# A helical minibinder against a DUF866 domain

A tyrosine on one strand of the target stood out at this site, flanked by acidic side chains and touched by two helices of the starting binder. The target was a DUF866 domain protein from Ascomycota, possibly a single domain of the full protein, and the binder was an 86-residue minibinder.

Target sequence: MVLALALKAELNGVTDLRPADTEDAPFFYTFKVQCTSCRETHPNPVSVNRFEQNEQSGSKGEANFVWRCKNCKREHSANIKAAPTSYPQSDPPKKINILEFDCRGLEFVEFKAEGEFLATGIESGTKFSGIELPDGEWYDYDEKAGEEVSITNVEWEIRRA

Starting binder sequence: NPALDLAALREFKAMYERILSDMRRNARTEEAFIEYIRQFIAGYHAIRAKYPNVSPRMKEFLERLAQQRFNRLVRQLERFIRRQQQ

Structure prediction before any mutation:
């Protein structure tokens, strides 16, 4: 099943909000995971990155995430299909898919927004890095534009792609 | 005074970036992380004392920014503690 991580946020003075996600410094996407066979939600969140390759049993090749359900004992997998899409500023804010997952025998049921994000000053081109969103908000000042900037009212959703 | 506001802001950002960089590079114990956080708090207060006449708007913004940057430094310590417990 293909799932998507969708984002909605109020961007003021910045645009192109995205995970800081490169091969040299991967973003680790943190999720609560549920087995689709036994419907057991694993109590500890898992982290997935789009560059890691893990072997699957039975000559099934590799996947970004390989996971065995402790309840049903079946091996499951997930792959991140592509690099994340940048989230543009809009009025009103729109919810868009920024990342897609090919999930086999599992679902991600909650995203935990850990890690660092990037954004760009909407008129100035100023690069903002080291953005963290665990509380759904971030503030800074764009000296080139002469204004305060912010990301607020951050909403995450996992949905069918 | 816009020039005064920008001077205070630039000094705050430079102080924060130095502390975060030094913490990431050098802190290897809970005590070290806590000491860098104390340096941040002291640095913020020193900047506020150096620039007592920033505009009311810049004063409010610096307070908000300082709270957010403090929370980020605390998250560095929390990540360290989690790694120790693994």
């Amino acid at each position: 099943m293909v799932l998507a991580l969708a984002l909605k946020a109020e961007l003021n003075g910045v645009t192109d909000l995205r995970p800081a996600d490169t091969e040299d410094a991967p973003f680790f996407y943190t999720f609560k995971v549920q087995c689709t066979s036994c419907r057991e939600t694993h109590p500890n969140p898992v982290s997935v990155n789009r560059f890691e390759q893990n072997e699957q049993s039975g000559s099934k090749g590799e996947a970004n995430f390989v996971w065995r359900c402790k309840n049903c004992k079946r091996e499951h997998s997930a792959n991140i299909k592509a690099a994340p899409t940048s989230y543009p500023q809009s009025d009103p804010p729109k919810k868009i898919n920024i990342l897609e997952f090919d999930c086999r025998g599992l679902e991600f049921v909650e995203f935990k927004a850990e890690g660092e994000f990037l954004a760009t000053g909407i008129e100035s081109g100023t690069k903002f890095s080291g953005i963290e969103l665990p509380d759904g908000e971030w503030y800074d000042y764009d000296e080139k534009a002469g204004e305060e900037v912010s990301i607020t009212n951050v909403e995450w959703e996992i949905r069918r792609a | 005074n816009p020039a005064l506001d920008l001077a205070a802001l630039r000094e705050f950002k430079a102080m924060y970036e130095r502390i975060l960089s030094d913490m990431r590079r050098n802190a290897r114990t809970e005590e070290a992380f806590i000491e860098y956080i104390r340096q941040f708090i002291a640095g913020y207060h020193a900047i506020r004392a150096k620039y007592p006449n920033v505009s009311p708007r810049m004063k409010e913004f610096l307070e908000r920014l300082a709270q957010q940057r403090f929370n980020r430094l605390v998250r560095q310590l929390e990540r360290f503690i989690r790694r120790q417990q693994q």

Nothing here was measured: the structures were predicted, and each effect came from comparing the computed interfaces.

The tyrosine was target Y141, at the end of a stretch of strand running through W138, Y139 and D140. Around it lay target E148 on another strand and E116, E132 and E143 in loops. The binder met this surface with helices 1 and 3. Each step introduced one or more mutations into the parent, the best design up to that point.

## The tyrosine strand

Step 1 was L65R, in helix 3, where the leucine had rested against target Y139. The predicted effect was strongly negative. The variant could not be placed on the target with confidence, so its contacts were unknown. Although arginine might seem suited to an acidic target, a long, charged side chain probably fitted poorly in this nonpolar spot. The parent was kept.

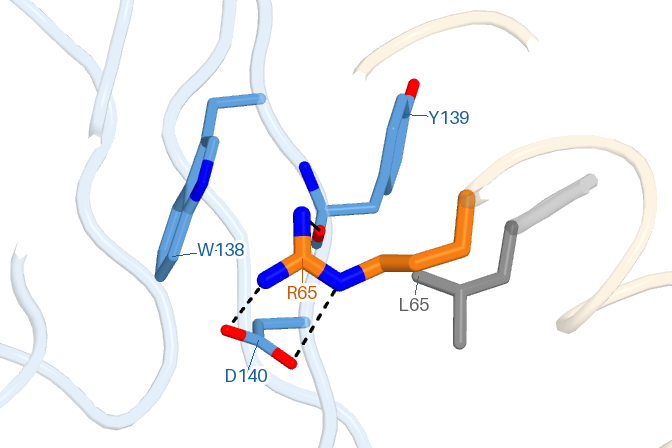
Binder mutation L65R beside target W138, Y139 and D140, with the old side chain in gray, the new one in orange and target residues in blue. Only one of the repeated predictions is pictured each time, with dashes for its possible hydrogen bonds; only those that persist from model to model count as bonds in the text.

Step 2, L9K, changed a helix 1 leucine that lay against target Y141. Computed binding went down sharply, and the mutation was dropped. The lysine still touched Y141, but binder R24 and R72 both lost their salt bridges to target E116. A charge beside the aromatic ring may have shifted the binder enough to disturb those more distant pairs.

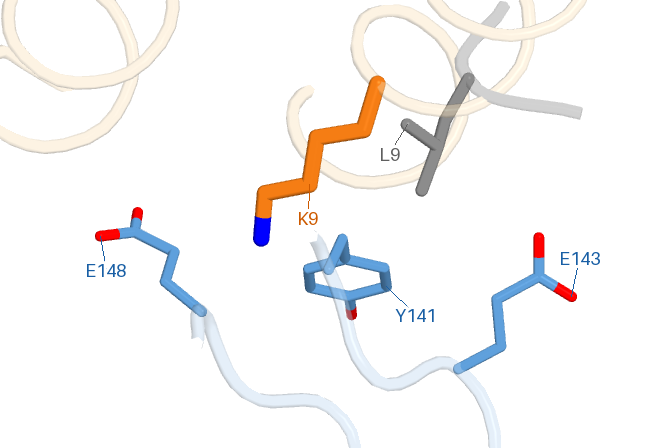
Binder mutation L9K with target Y141, E143 and E148.

Step 3 was K13H, also in helix 1. The lysine had formed a salt bridge with target D140 and a hydrogen bond to the backbone of target Y141. Predicted affinity was about the same, and the parent stayed. The shorter, mostly neutral histidine made no lasting contact with the target, which suggested that the lysine's interactions had brought little net benefit.

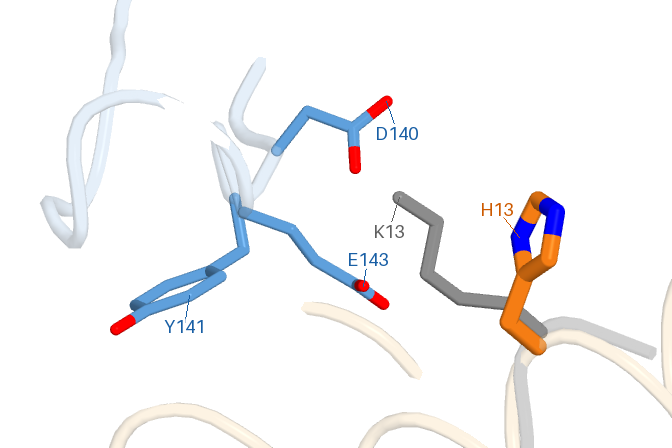
Binder mutation K13H near target D140, Y141 and E143.

## The patch around target Y141 and E148

Step 4 combined F61Y and R75E in helix 3. Binder F61 had sat against target D140, Y141 and E148, while R75 had lain along target E132 and P134 and formed a salt bridge with E132. The pair was predicted to impair binding severely and was discarded. No reliable bound arrangement emerged. The added hydroxyl might have crowded the patch, or the new glutamate might have repelled E132, but the two effects could not be separated.

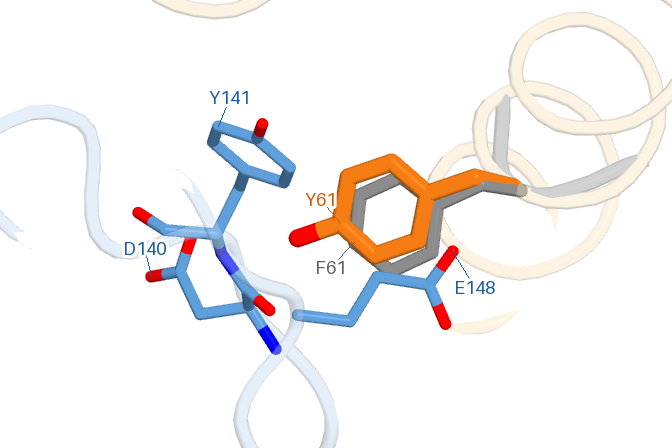
Binder mutation F61Y, with the variant laid onto the parent's pose, beside target D140, Y141 and E148.

Step 5, F61H, changed only the phenylalanine that touched target D140, Y141 and E148. Predicted affinity was lower, so the parent was retained. Histidine reached the same residues, and binder M58 gained a contact with Y141, so lost contacts did not explain the result. The more polar ring was perhaps a poorer partner for the tyrosine.

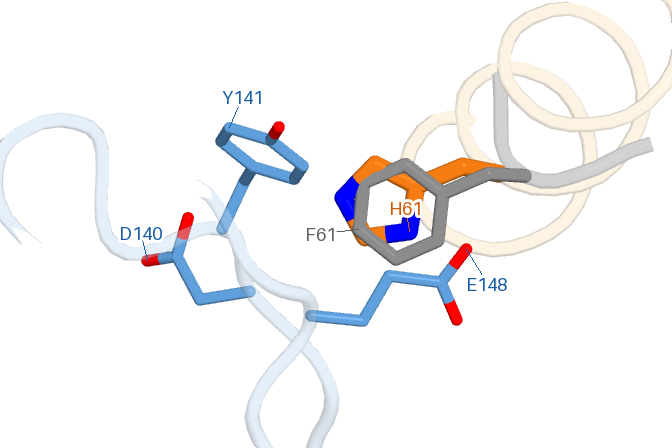
Binder mutation F61H with target D140, Y141 and E148.

Step 6 was F61L, again replacing the ring that lay against target D140, Y141 and E148. This mutation was predicted to improve binding, and the variant became the parent. Leucine kept the contacts with Y141 and E148 and gave up the one with D140. A smaller side chain that was still hydrophobic plausibly covered the tyrosine without crowding the aspartate, whose charge favors water or a polar partner.

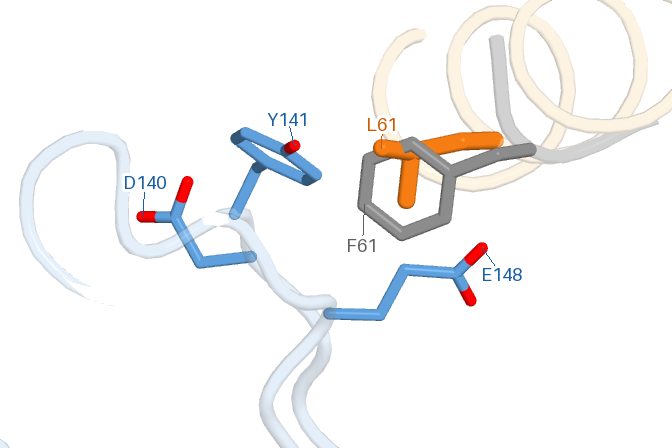
Binder mutation F61L beside target D140, Y141 and E148.

Step 7 paired R57M with R82Y, at opposite ends of helix 3. Binder R57 had formed a salt bridge with target E148, whereas R82 had only grazed target E114. Computed binding went down, and neither mutation was kept. M57 leaned on target Y141, and Y82 found no stable partner. Elsewhere, binder K13 lost its hydrogen bond to the Y141 backbone, R24 its salt bridge to target E116, and Q68 its packing against target Y139. Losing the charge pair with E148 was a plausible cause, though R82Y could also have contributed.

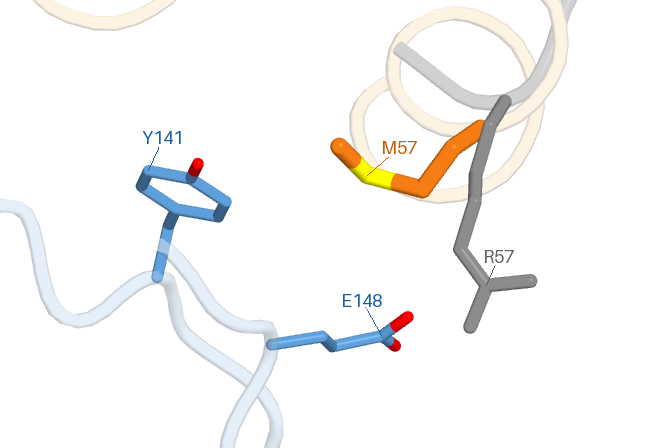
Binder mutation R57M with target Y141 and E148.

## The acidic loops and binder helix 1

Step 8 was R72K. In the parent, this helix 3 arginine formed salt bridges with target E116 and E132 and lay against G130 and E132. The predicted effect was neutral, and the parent was unchanged. Lysine kept the bridge to E116 and donated a hydrogen bond to the G130 backbone, but touched E132 without pairing with its charge. Binder R10 also stopped nestling against target E143. The gains and losses may have cancelled.

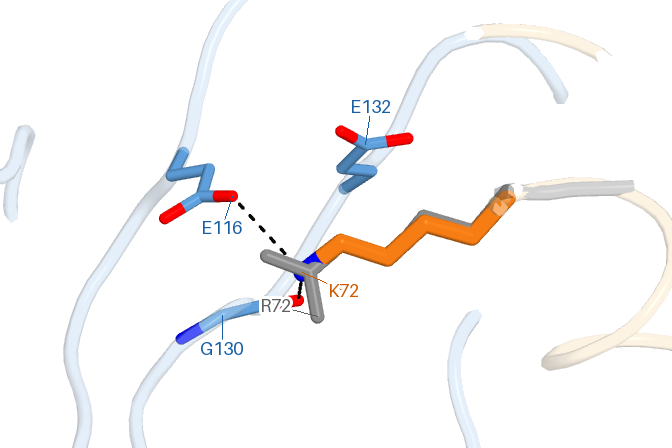
Binder mutation R72K among target E116, G130 and E132.

Step 9 made K13R and R72K together. Binder K13 had engaged target D140 and the Y141 backbone, and R72 had contacted target E116, G130 and E132. Computed binding went up, and both mutations joined F61L in the new parent. R13 kept the lysine's interactions and added a salt bridge to target E143, while K72 behaved as in step 8. Binder L6 drew away from target Y141, and L65 from target Y139. Since R72K alone had been neutral, the gain probably came from K13R or from the combination. Arginine's broad, charged end can span neighboring carboxylates more readily than lysine's can.

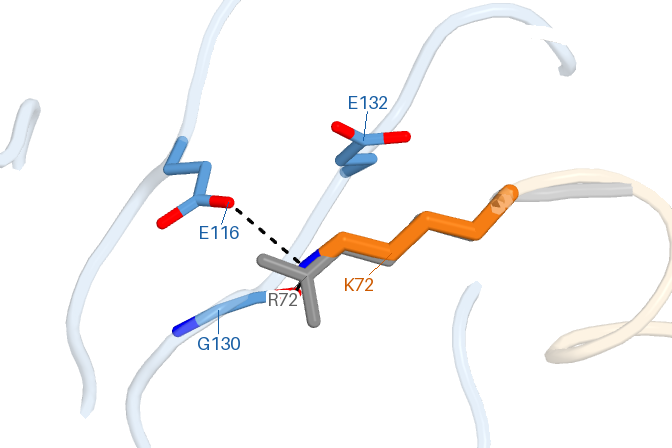
Binder mutation R72K shown with target E116, G130 and E132.

Step 10 introduced E17D and N26L in helix 1, where neither original residue had a persistent target contact. Computed binding stayed about level, and the pair was not carried forward. The new residues did not engage the target either, so the shorter acid and the added hydrophobic group probably lay outside the interface.

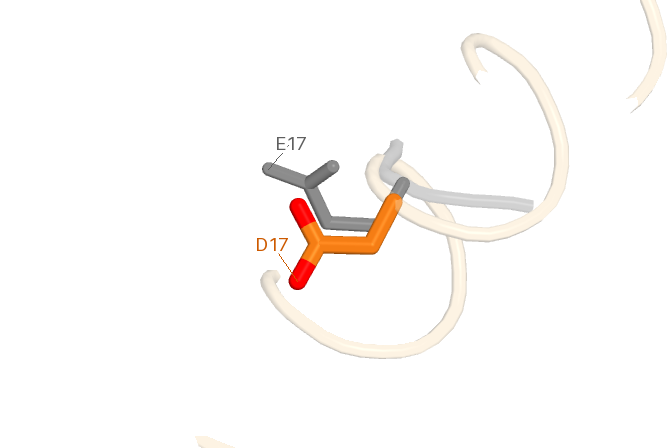
Binder mutation E17D, with no target residue close enough to be drawn.

## The contact face of helix 3

Step 11 combined L61E and R75E. Binder L61 had touched target Y141 and E148, and R75 had paired with target E132 while resting against it and P134. Predicted affinity was far lower, and the parent stood. The binder adopted a different pose, in which E61 had no steady partner and E75 sat close to the like charge of E132. Repulsion from the acidic surface and the loss of a hydrophobic contact were both likely factors. R75E had now appeared in two strongly negative variants, but in neither was it alone.

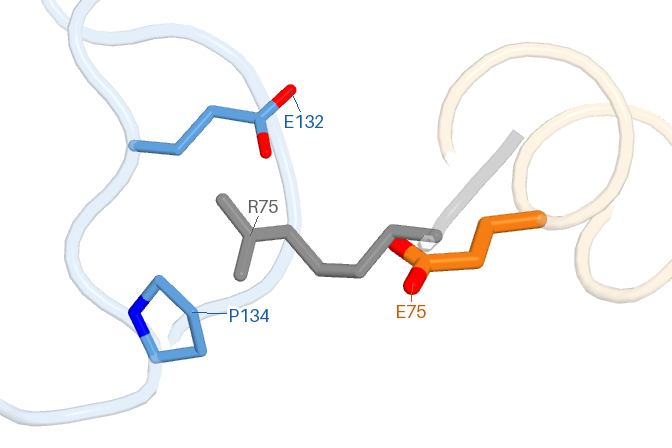
Binder mutation R75E beside target E132 and P134.

Step 12 made R64K and L65A. Binder R64 had lain against target Y139, and L65 by now only brushed target Y139 and D140. The mutations were predicted to diminish binding greatly and were set aside. K64 still touched Y139, while A65 had no lasting target contact. Binder L6 regained target Y141, and L61 gained Y139 and D140, so the contacts did not readily explain so large a drop. Leucine may have supported the binder's own packing, or arginine may have covered the tyrosine ring better than lysine did.

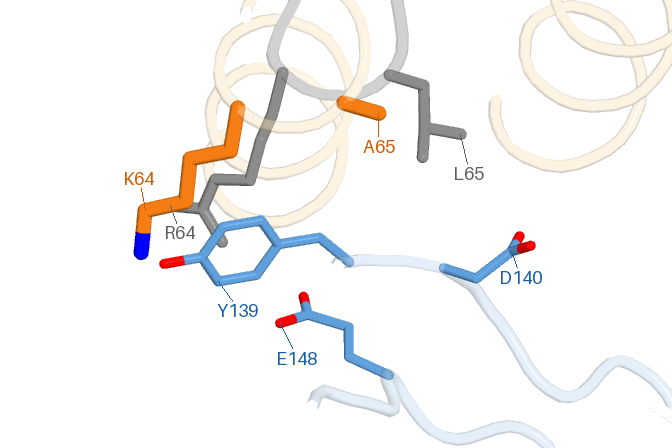
Binder mutations R64K and L65A with target Y139, D140 and E148.

Step 13 was Q68G with R69P. Binder Q68 had rested on target W138 and hydrogen-bonded to the Y139 backbone, and R69 had formed a salt bridge with target D140. The predicted effect was large and negative, leaving the parent in place. Neither new residue held a target contact. Binder R24 and K72 lost their bridges to target E116, and R75 its packing against target E132, although R64 gained a bridge to target E148 and L65 settled against Y139 and D140. Besides removing the contacting side chains, flexible glycine and helix-breaking proline probably destabilized helix 3, in shares that remained unknown.

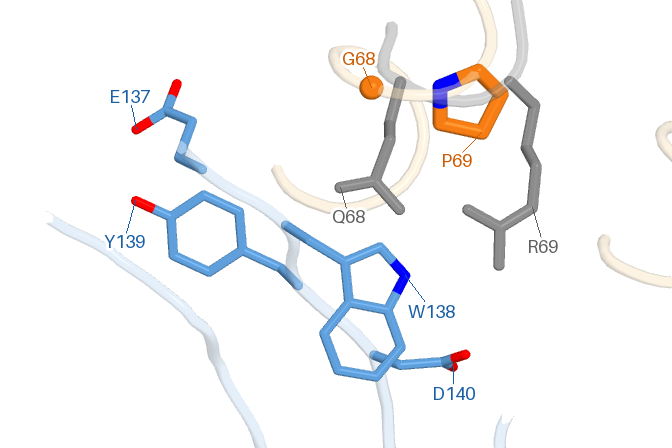
Binder mutations Q68G and R69P beside target E137, W138, Y139 and D140.

## The first half of helix 3 and the preceding loop

Step 14, E60A, replaced a helix 3 glutamate that had no regular contact with the target. Predicted affinity was essentially unchanged, and the parent was kept. Alanine made no contact either. Removing a negative charge apparently offered little at a position that did not engage the acidic surface.

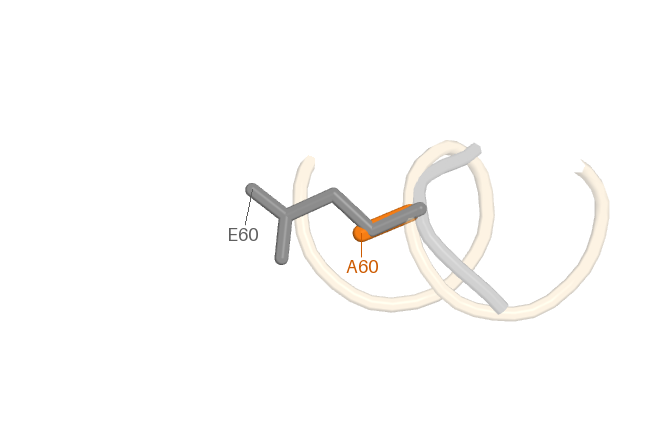
Binder mutation E60A, with no target residue near enough to be shown.

Step 15 was V54I, at a binder loop position without a stable target contact. Computed binding held about steady, and the mutation was not adopted. Isoleucine also stayed clear of the target, and its extra carbon was presumably accommodated without affecting the interface.

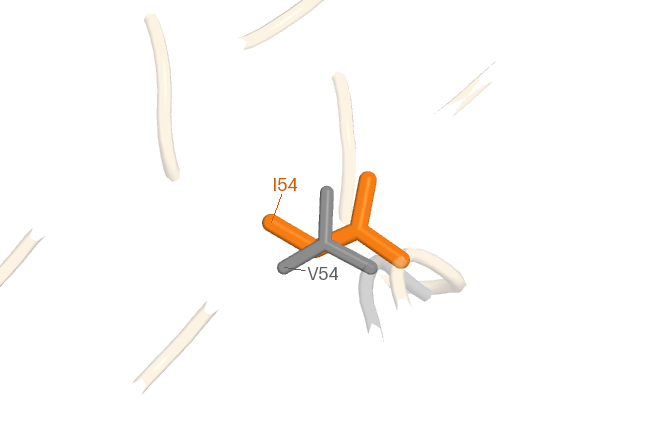
Binder mutation V54I, with no target residue within drawing range.

Step 16 combined E60A with A66G, at helix 3 positions that had not consistently touched the target. The pair was predicted neither to boost nor to diminish binding appreciably, so the parent remained. Neither new residue engaged the target, although binder L65 regained its contact with target Y139. Glycine thus seemed tolerable at this point in the helix, where it displaced no interface side chain.

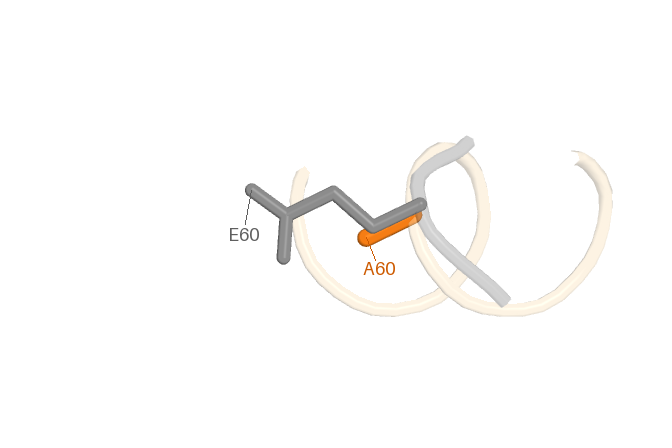
Binder mutation E60A, with no target residue lying close enough to appear.

## The whole interface

The best design was the one from step 9, carrying K13R, F61L and R72K. Its predicted affinity was far higher than that of the starting design, and its interface was modelled with confidence.

Final binder sequence: NPALDLAALREFRAMYERILSDMRRNARTEEAFIEYIRQFIAGYHAIRAKYPNVSPRMKELLERLAQQRFNKLVRQLERFIRRQQQ

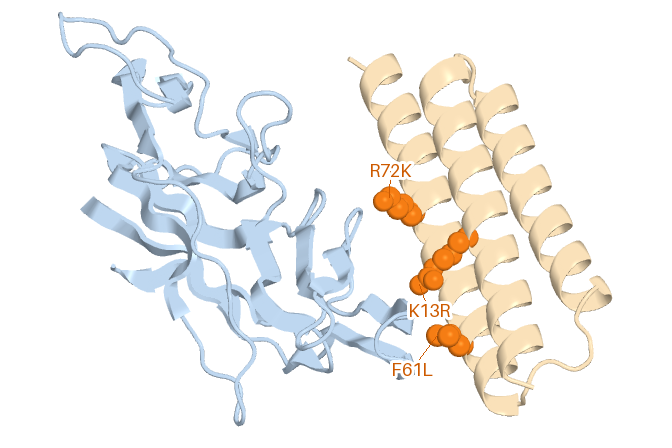
The final complex, with the target in pale blue, the binder in pale orange and the side chains changed by K13R, F61L and R72K as orange spheres.

The predictions favored a hydrophobic center surrounded by positive charge. At the center, binder L9 and L61 covered target Y141, and leucine did better at position 61 than phenylalanine or histidine. Along the strand, binder R64 lay against target Y139, and Q68 met target W138 and the Y139 backbone. Leucine remained the favored residue at binder position 65 despite its light contact.

Around that center, the favored design matched target acids with basic side chains: R10 with E143, R13 with D140 and E143, R69 with D140, R57 with E148, R24 and K72 with E116, and R75 and R79 with E132. Arginine at binder position 13 was favored alongside K72, while at position 72 alone, lysine and arginine served about equally.

The predictions argued against positive charge in place of the leucines at binder positions 9 and 65, however acidic the wider surface. On the less certain evidence of paired mutations, they also disfavored acids at 61 and 75, losing R57, trimming 64 and 65 together, and glycine with proline at 68 and 69. Steps confined to positions without target contacts made little computed difference.